Side-chain swaps in a minibinder against 6-carboxy-5,6,7,8-tetrahydropterin synthase

An exposed β-strand beside a helix poses a twofold chemical problem: a partner has to satisfy the strand's backbone hydrogen-bonding groups while fitting a surface where oily and charged side chains lie close together. Such a site is the subject here, on 6-carboxy-5,6,7,8-tetrahydropterin synthase from the Bacteroidota/Chlorobiota group. All structures and effects on binding described below are computed, and none has been measured.

Target sequence: MKTTIAKEFKWEMSHRLPYHNGPCRNIHGHTYKMRIEISGEPDKQGMLIDYFTITKIVEPLLEKLDHCFVCDDKDIDLIEFLKKMNFKILIIPYYSTAENLAKYIIFELIPHFETFVNIERIKVRVYETDDVYAELFFEFNRN

Starting design: MKLYKFEIYVELYAPGSKRPDVILEVPGSRFSSPEEAREFARSAVEEAAKFMPQLKEYTITVIRN

Co-folded model of the target and the binder:
């Protein structure tokens, strides 16, 4: 029997989309929310994975994201300014769209969940606002 | 610039396998073109390769909604 459990996380983060025409080319921030869903077969005790283990896996990533400026690696002038001012930054290899953030996050998490052979599927959904989100599903096709 | 919704499917294979070991699904993602959606998918393959280098073959399917 397949079971899904979910946990939500929030953080504060700033970014900009330097190549877009409109307000998002300016530095701005969001209270981001993400929903992580883990799916698979429960073990003999009926446990898929406990919420503490999920939190322990995710918390180091949240500490990197929280209260930082996320920068794509081509935004060199902004990166140099933020470094000069000794601000907390995270550099990623693509624009900081919700889609790319979800991609970044899910691939940071997959290696930690891969070790649980009963886990078959991971979903990451990233909200920029209450009604705008991007999501990805990653499935181990183990059989 | 206008954005359109795409569904993206990526399948990763070990060499010679007819069955994917990994499936990535990206529903309703927003891009300005099919080419951007495909590049998003290609960069996801690069991310997977960092820790699953044995999955060297892949397919990408991009469908505009």
């Amino acid at each position: 029997m397949k079971t899904t459990i979910a946990k939500e996380f929030k953080w504060e983060m700033s970014h900009r989309l330097p190549y877009h025409n409109g307000p998002c080319r300016n530095i701005h921030g969001h209270t981001y929310k993400m929903r992580i869903e883990i799916s698979g077969e429960p073990d003999k005790q009926g446990m898929l994975i406990d919420y503490f283990t999920i939190t322990k896996i995710v918390e180091p990533l949240l500490e990197k994201l929280d209260h930082c400026f996320v920068c794509d690696d081509k935004d060199i002038d902004l990166i140099e300014f933020l470094k000069k001012m000794n601000f907390k930054i995270l550099i990623i290899p693509y624009y900081s769209t919700a889609e790319n953030l979800a991609k970044y996050i899910i691939f940071e998490l997959i290696p930690h969940f891969e070790t649980f052979v009963n886990i078959e599927r991971i979903k990451v959904r990233v909200y920029e606002t209450d009604d705008v989100y991007a999501e990805l599903f990653f499935e181990f096709n183990r059989n | 610039m206008k954005l359109y919704k795409f569904e993206i499917y990526v399948e990763l294979y070990a060499p010679g396998s007819k069955r994917p070991d990994v499936i990535l699904e990206v529903p309703g993602s927003r891009f300005s073109s099919p080419e951007e959606a495909r590049e998003f998918a290609r960069s996801a393959v690069e991310e997977a390769a960092k820790f699953m280098p044995q999955l060297k073959e892949y397919t990408i399917t991009v469908i505009r909604n």

The 65-residue binder pairs its second strand with the target's strand through backbone hydrogen bonds to Phe137, Glu139 and Asn141. Its helix lies against the target helix that bears Lys103 and Phe107. Every swap is in the binder, and each variant is made from and compared with the current lead, initially the starting design.

The first variant is Ala44Arg, at a helix position that rests against the target's Phe107. The result is a large predicted loss, with no reliable placement of the binder on the target. A long, charged side chain probably cannot fit where a methyl group meets an aromatic ring.

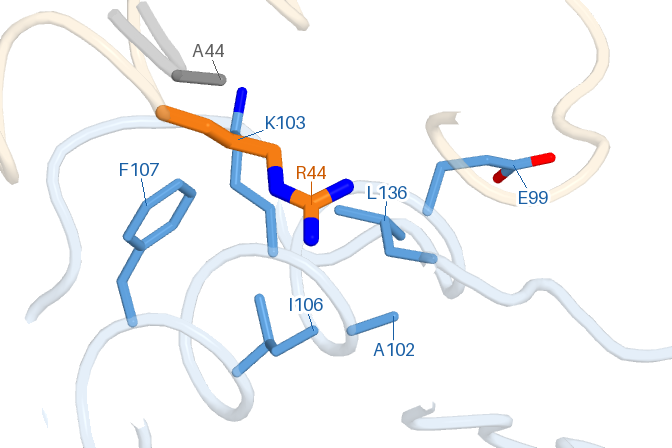
Ala44Arg overlaid on the lead's pose near target Lys103, Phe107 and Leu136, with the old side chain gray, the new one orange and target residues blue. Each close-up shows one of several predicted models, with close polar atoms joined by dashes; the text follows the consensus of the predictions, so the two can differ.

Leu24Met+Ala48Leu changes both strand and helix. Leu24 touches the target's Phe107, Leu136 and Phe138, and Ala48 also meets Phe107. Predicted binding falls sharply, and the complex is no longer well defined. Both replacements are hydrophobic, so shape or crowding is the likelier cause, though neither swap can be blamed individually.

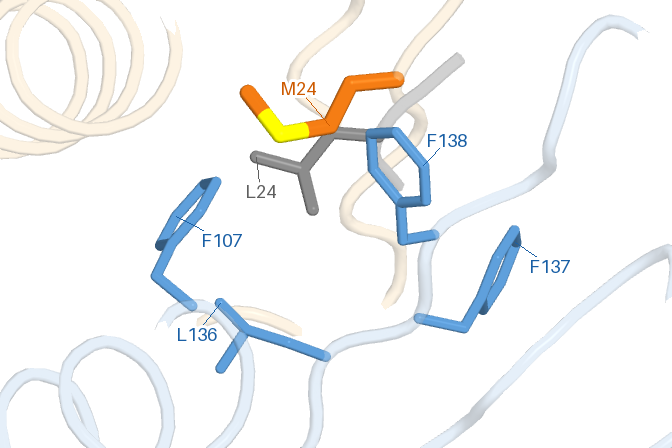
Leu24Met beside target Phe107, Leu136 and Phe138.

Phe40His alters a helix residue that lies against the target's Glu99, Asn100, Lys103 and Leu136, with a backbone hydrogen bond to Lys103. A large predicted loss follows, leaving the binding mode uncertain. Histidine's smaller, polar ring may be a poor cover for the leucine and the hydrocarbon stems of the charged residues.

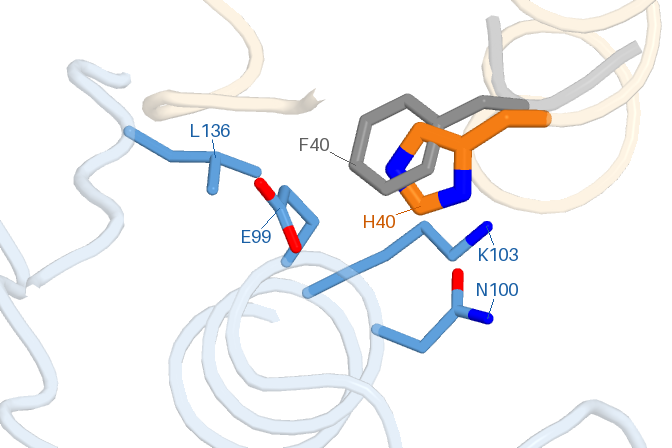
Phe40His overlaid on the lead's pose, with target Glu99, Asn100, Lys103 and Leu136.

Val22His+Phe40Asp replaces the same phenylalanine along with a strand valine that contacts the target's Phe138. This pair brings a steep predicted loss and no dependable complex. Aspartate could in principle pair with target Lys103, but it gives up the ring and sits near target Glu99. The histidine's share cannot be separated.

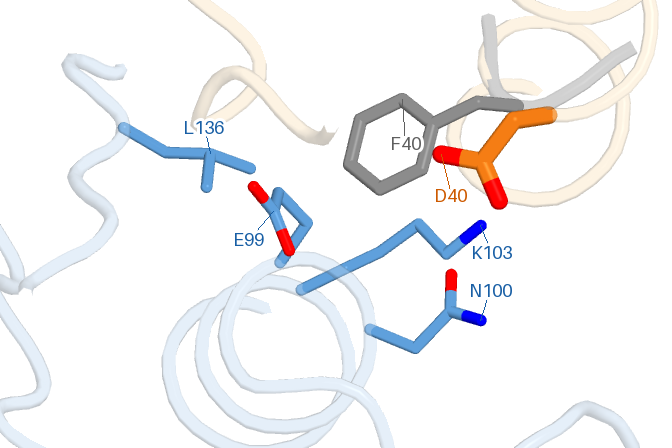
Phe40Asp overlaid on the lead's pose among target Glu99, Asn100, Lys103 and Leu136.

In Pro20Tyr+Ser29His, the loop proline has a backbone hydrogen bond to the target's Asn141, while the serine only grazes target Glu99. The predicted loss is large, and the binder's position is unresolved. Removing proline may loosen the loop leading into the paired strand, although either swap could be responsible.

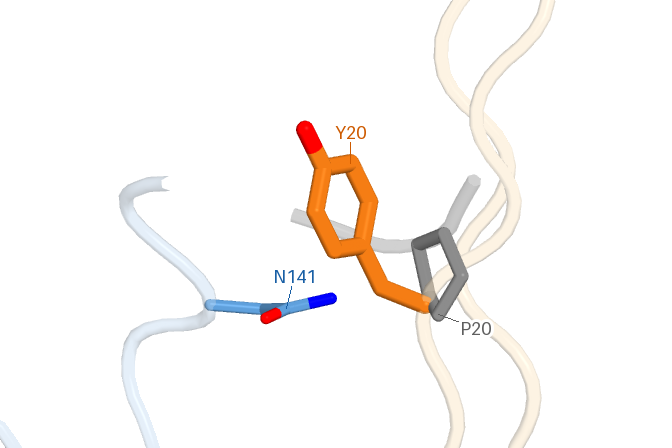
Pro20Tyr overlaid on the lead's pose next to target Asn141.

Ser29His+Ser43Trp combines that same histidine with a swap at the helix serine that hydrogen-bonds to the target's Lys103. The outcome is a heavy predicted loss, without a trustworthy docked structure. Tryptophan removes the hydroxyl and adds much bulk between the helices, a plausible cause that this pair does not isolate.

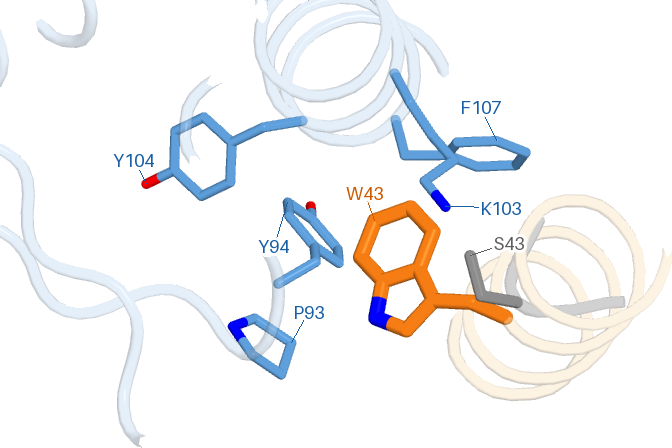
Ser43Trp near target Tyr94, Lys103 and Phe107.

Phe40Arg puts a positive charge in place of the ring that spans the target's Glu99, Asn100, Lys103 and Leu136. Binding suffers a large predicted loss, and no clear arrangement emerges. Any attraction to Glu99 apparently fails to make up for the nonpolar ring, and Lys103 may repel the new charge.

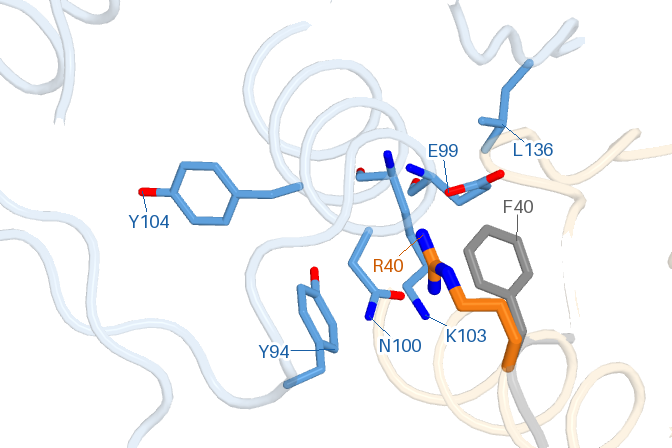
Phe40Arg overlaid on the lead's pose, with target Glu99, Asn100, Lys103 and Leu136.

Ser43Lys changes only the serine that bonds to the target's Lys103. It produces a large predicted loss and an uncertain complex. Like tryptophan, lysine is much bigger than serine and lacks its hydroxyl, and it would also bring like charges together.

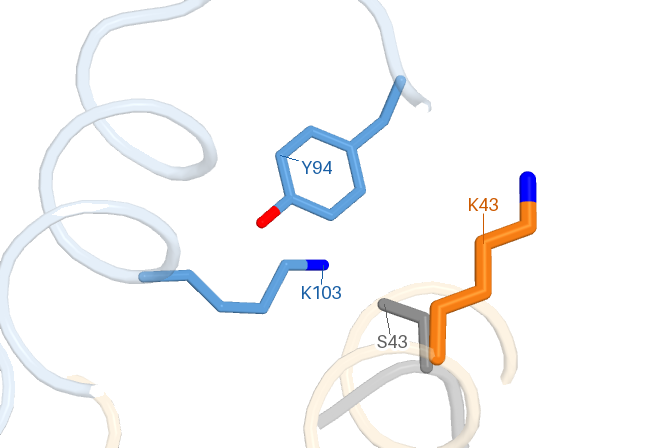
Ser43Lys overlaid on the lead's pose beside target Tyr94 and Lys103.

Pro20His is a single swap at the proline whose backbone bonds to the target's Asn141. The model gives a severe predicted loss and cannot place the binder with confidence. Histidine could make the same backbone bond, so the contact does not explain this. Proline's rigidity may be what both it and tyrosine lack.

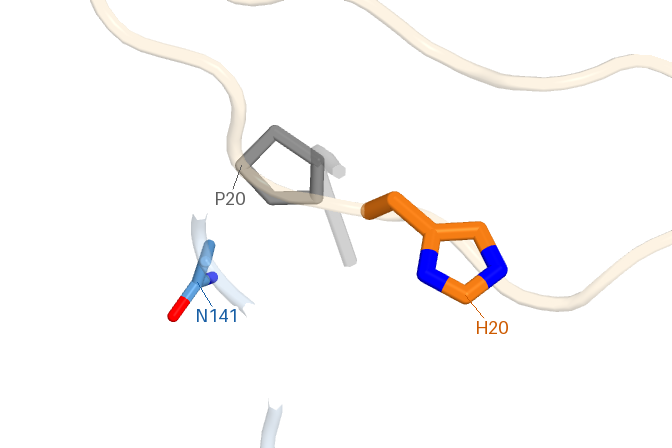
Pro20His overlaid on the lead's pose next to target Asn141.

Phe40Tyr adds just a hydroxyl to the ring lying against the target's Glu99, Asn100, Lys103 and Leu136. The predicted loss is large here too, with no settled binding mode. The site may lack the room or the hydrogen-bond partner that a buried hydroxyl needs.

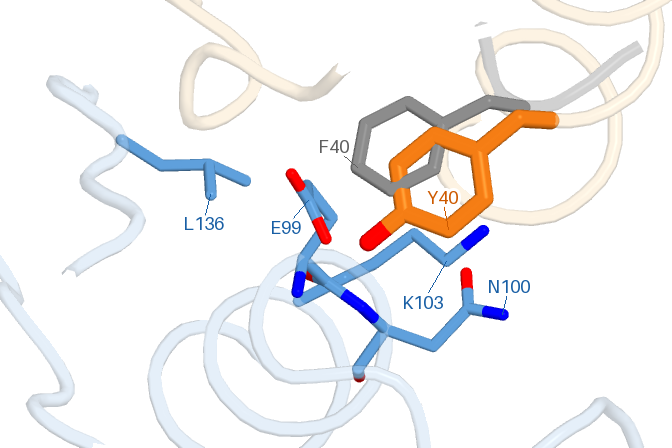
Phe40Tyr overlaid on the lead's pose among target Glu99, Asn100, Lys103 and Leu136.

Ser29Asn modestly enlarges the residue that brushes the target's Glu99. A major predicted loss results, and the docking is unreliable. So faint a contact does not account for it. Since histidine here also appears only in losing variants, the local fold may need a small residue.

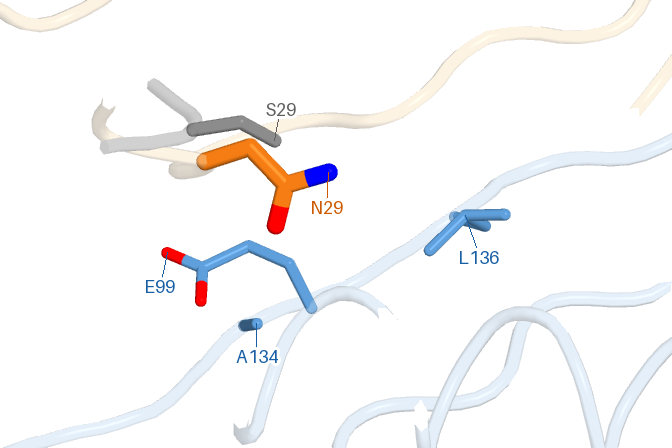
Ser29Asn overlaid on the lead's pose near target Glu99, Ala134 and Leu136.

Glu47Trp replaces a helix glutamate that hydrogen-bonds to the target's Tyr94 and leans on its Phe107. This gives a large predicted loss, with no convincing complex. Although the target offers aromatic neighbors, the rigid indole may be too bulky, and it sacrifices the carboxylate.

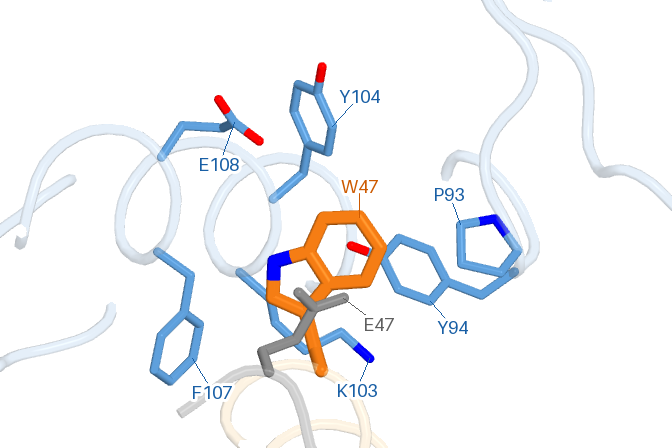
Glu47Trp near target Tyr94, Lys103 and Phe107.

Arg30Glu reverses the charge of a residue that forms a salt bridge and a backbone hydrogen bond with the target's Glu99. The predicted loss is substantial, and the binder has no well-defined seat. An attractive ion pair has presumably become a repulsive one.

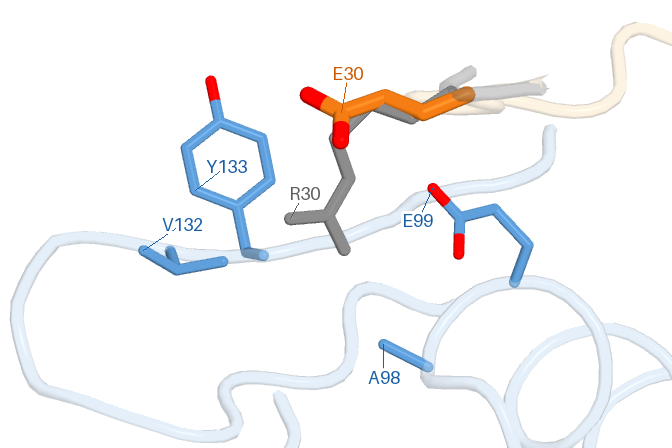
Arg30Glu overlaid on the lead's pose beside target Glu99 and Val132.

Phe40Asn places a small, neutral amide where the ring meets the target's Glu99, Asn100, Lys103 and Leu136. It is a large predicted loss, again without a secure placement. Every replacement tried here is more polar than phenylalanine, suggesting that the position needs nonpolar packing despite its polar surroundings.

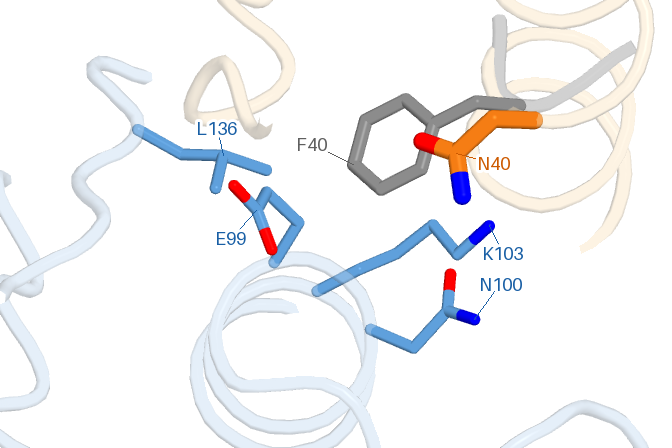
Phe40Asn overlaid on the lead's pose, with target Glu99, Asn100, Lys103 and Leu136.

Arg42Glu reverses a charge on the helix, at a residue that makes no consistent contact with the target. The swap yields a predicted gain and becomes the current lead. Glu42 does not engage the target either, so contacts offer no explanation. An effect on the binder's own helix or overall charge is possible.

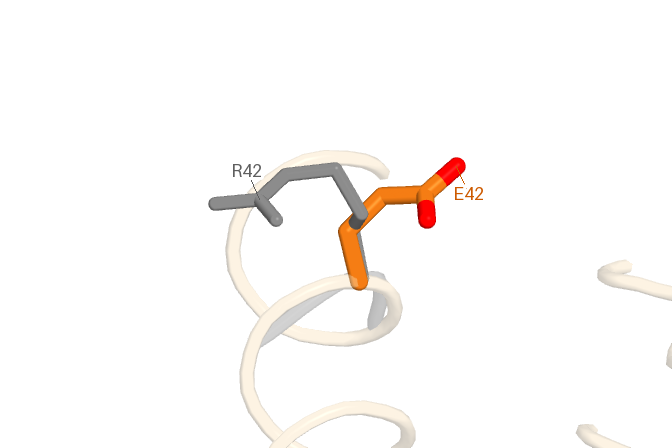
Arg42Glu, with no target residue near enough to be drawn.

Val22Ala, made on the Arg42Glu background, trims the strand residue that touches the target's Phe138. A predicted gain follows, and the swap is carried forward. Ala22 still meets Phe138, while the binder's Met52 now reaches target Phe140 and its Leu24 recovers the contact with target Phe107 seen in the starting design. The smaller side chain may let neighboring hydrophobic groups settle closer.

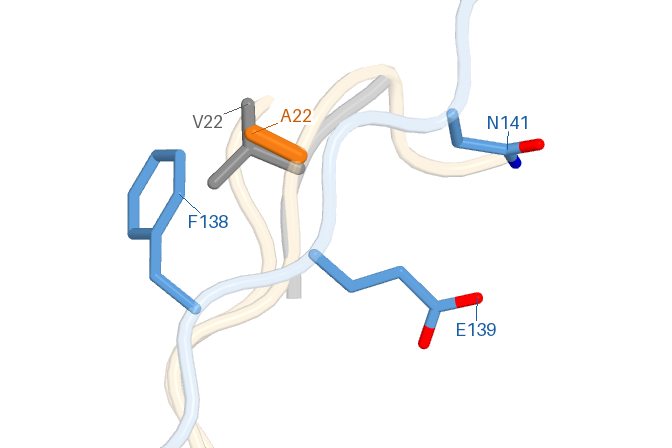
Val22Ala beside target Phe138, Glu139 and Asn141.

Ile23Leu+Leu24Val changes adjacent strand residues. Ile23 pairs backbone to backbone with the target's Glu139, and Leu24 contacts its Phe107, Leu136 and Phe138. Predicted binding is essentially unchanged, so the current lead stays. Leu23 keeps the pairing and adds packing against Glu139, and the binder's Glu25 now leans on target Phe137, but the shorter Val24 reaches only Phe138. These changes may offset one another.

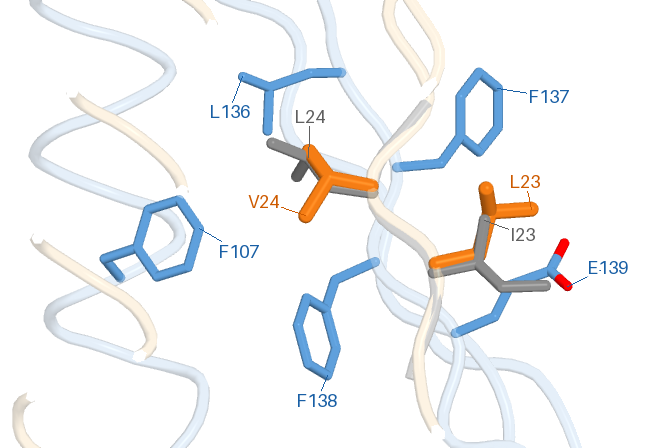
Ile23Leu+Leu24Val with target Phe107, Leu136, Phe138 and Glu139.

In Glu25Tyr+Ile63Thr, the glutamate forms a salt bridge with the target's Arg121 and backbone hydrogen bonding with its Phe137, whereas Ile63 has no lasting target contact. Together they give a predicted gain, and both enter the current lead. Tyr25 gives up the salt bridge but keeps the backbone pairing and packs against Phe137, while Thr63 stays out of the interface. Aromatic packing is a plausible reason, but no variant separates the two swaps.

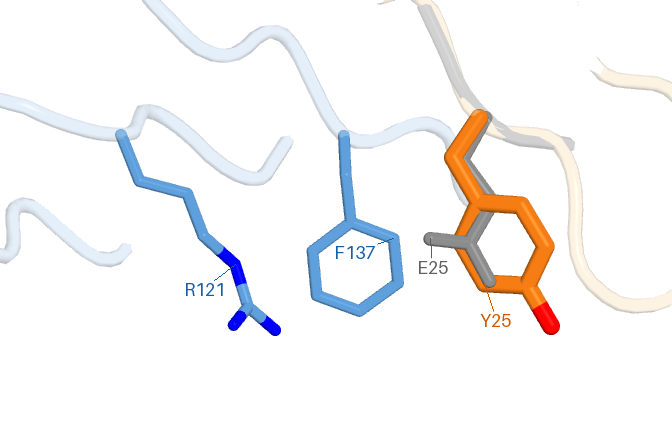
Glu25Tyr with target Arg121 and Phe137.

The best design overall is Val22Ala+Glu25Tyr+Arg42Glu+Ile63Thr, a large predicted gain over the start, with a confidently modelled interface.

Final design: MKLYKFEIYVELYAPGSKRPDAILYVPGSRFSSPEEAREFAESAVEEAAKFMPQLKEYTITVTRN

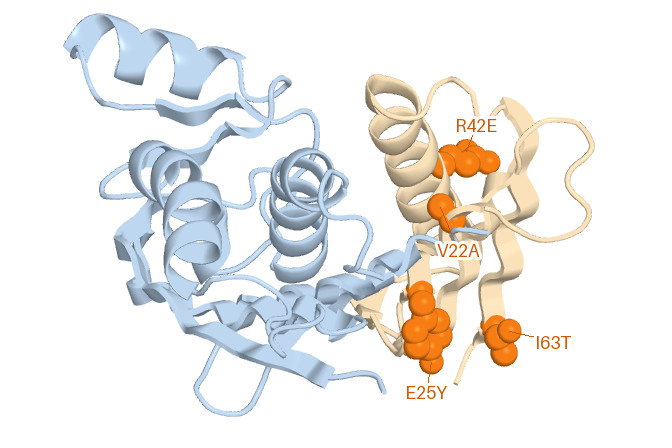
The whole final complex, with the target pale blue, the binder pale orange and side chains that differ from the start as orange spheres.

For this target, the predictions favor a binder that pairs its backbone with target Phe137, Glu139 and Asn141 and covers target Phe107, Leu136 and Phe138 with closely fitted nonpolar side chains. On the binder's strand, that means alanine at 22, an aliphatic residue at 24 and possibly an aromatic one at 25, a preference seen only alongside Thr63. On its helix, they favor phenylalanine at 40 and alanine at 44, with Phe51 and the adjoining Met52, neither varied here, extending the cover toward target Ile110, Pro111 and Phe140.

Around that core, the predictions favor keeping the binder's Arg30 opposite target Glu99, Ser43 opposite target Lys103 and Glu47 against target Phe107. Pro20 and Ser29 also appear worth retaining, and glutamate is preferred to arginine at 42, all for reasons the contacts do not show. The changes to avoid are added polarity at binder position 40, bulky or positively charged side chains at 43 and 44, tryptophan at 47, and a negative charge at 30.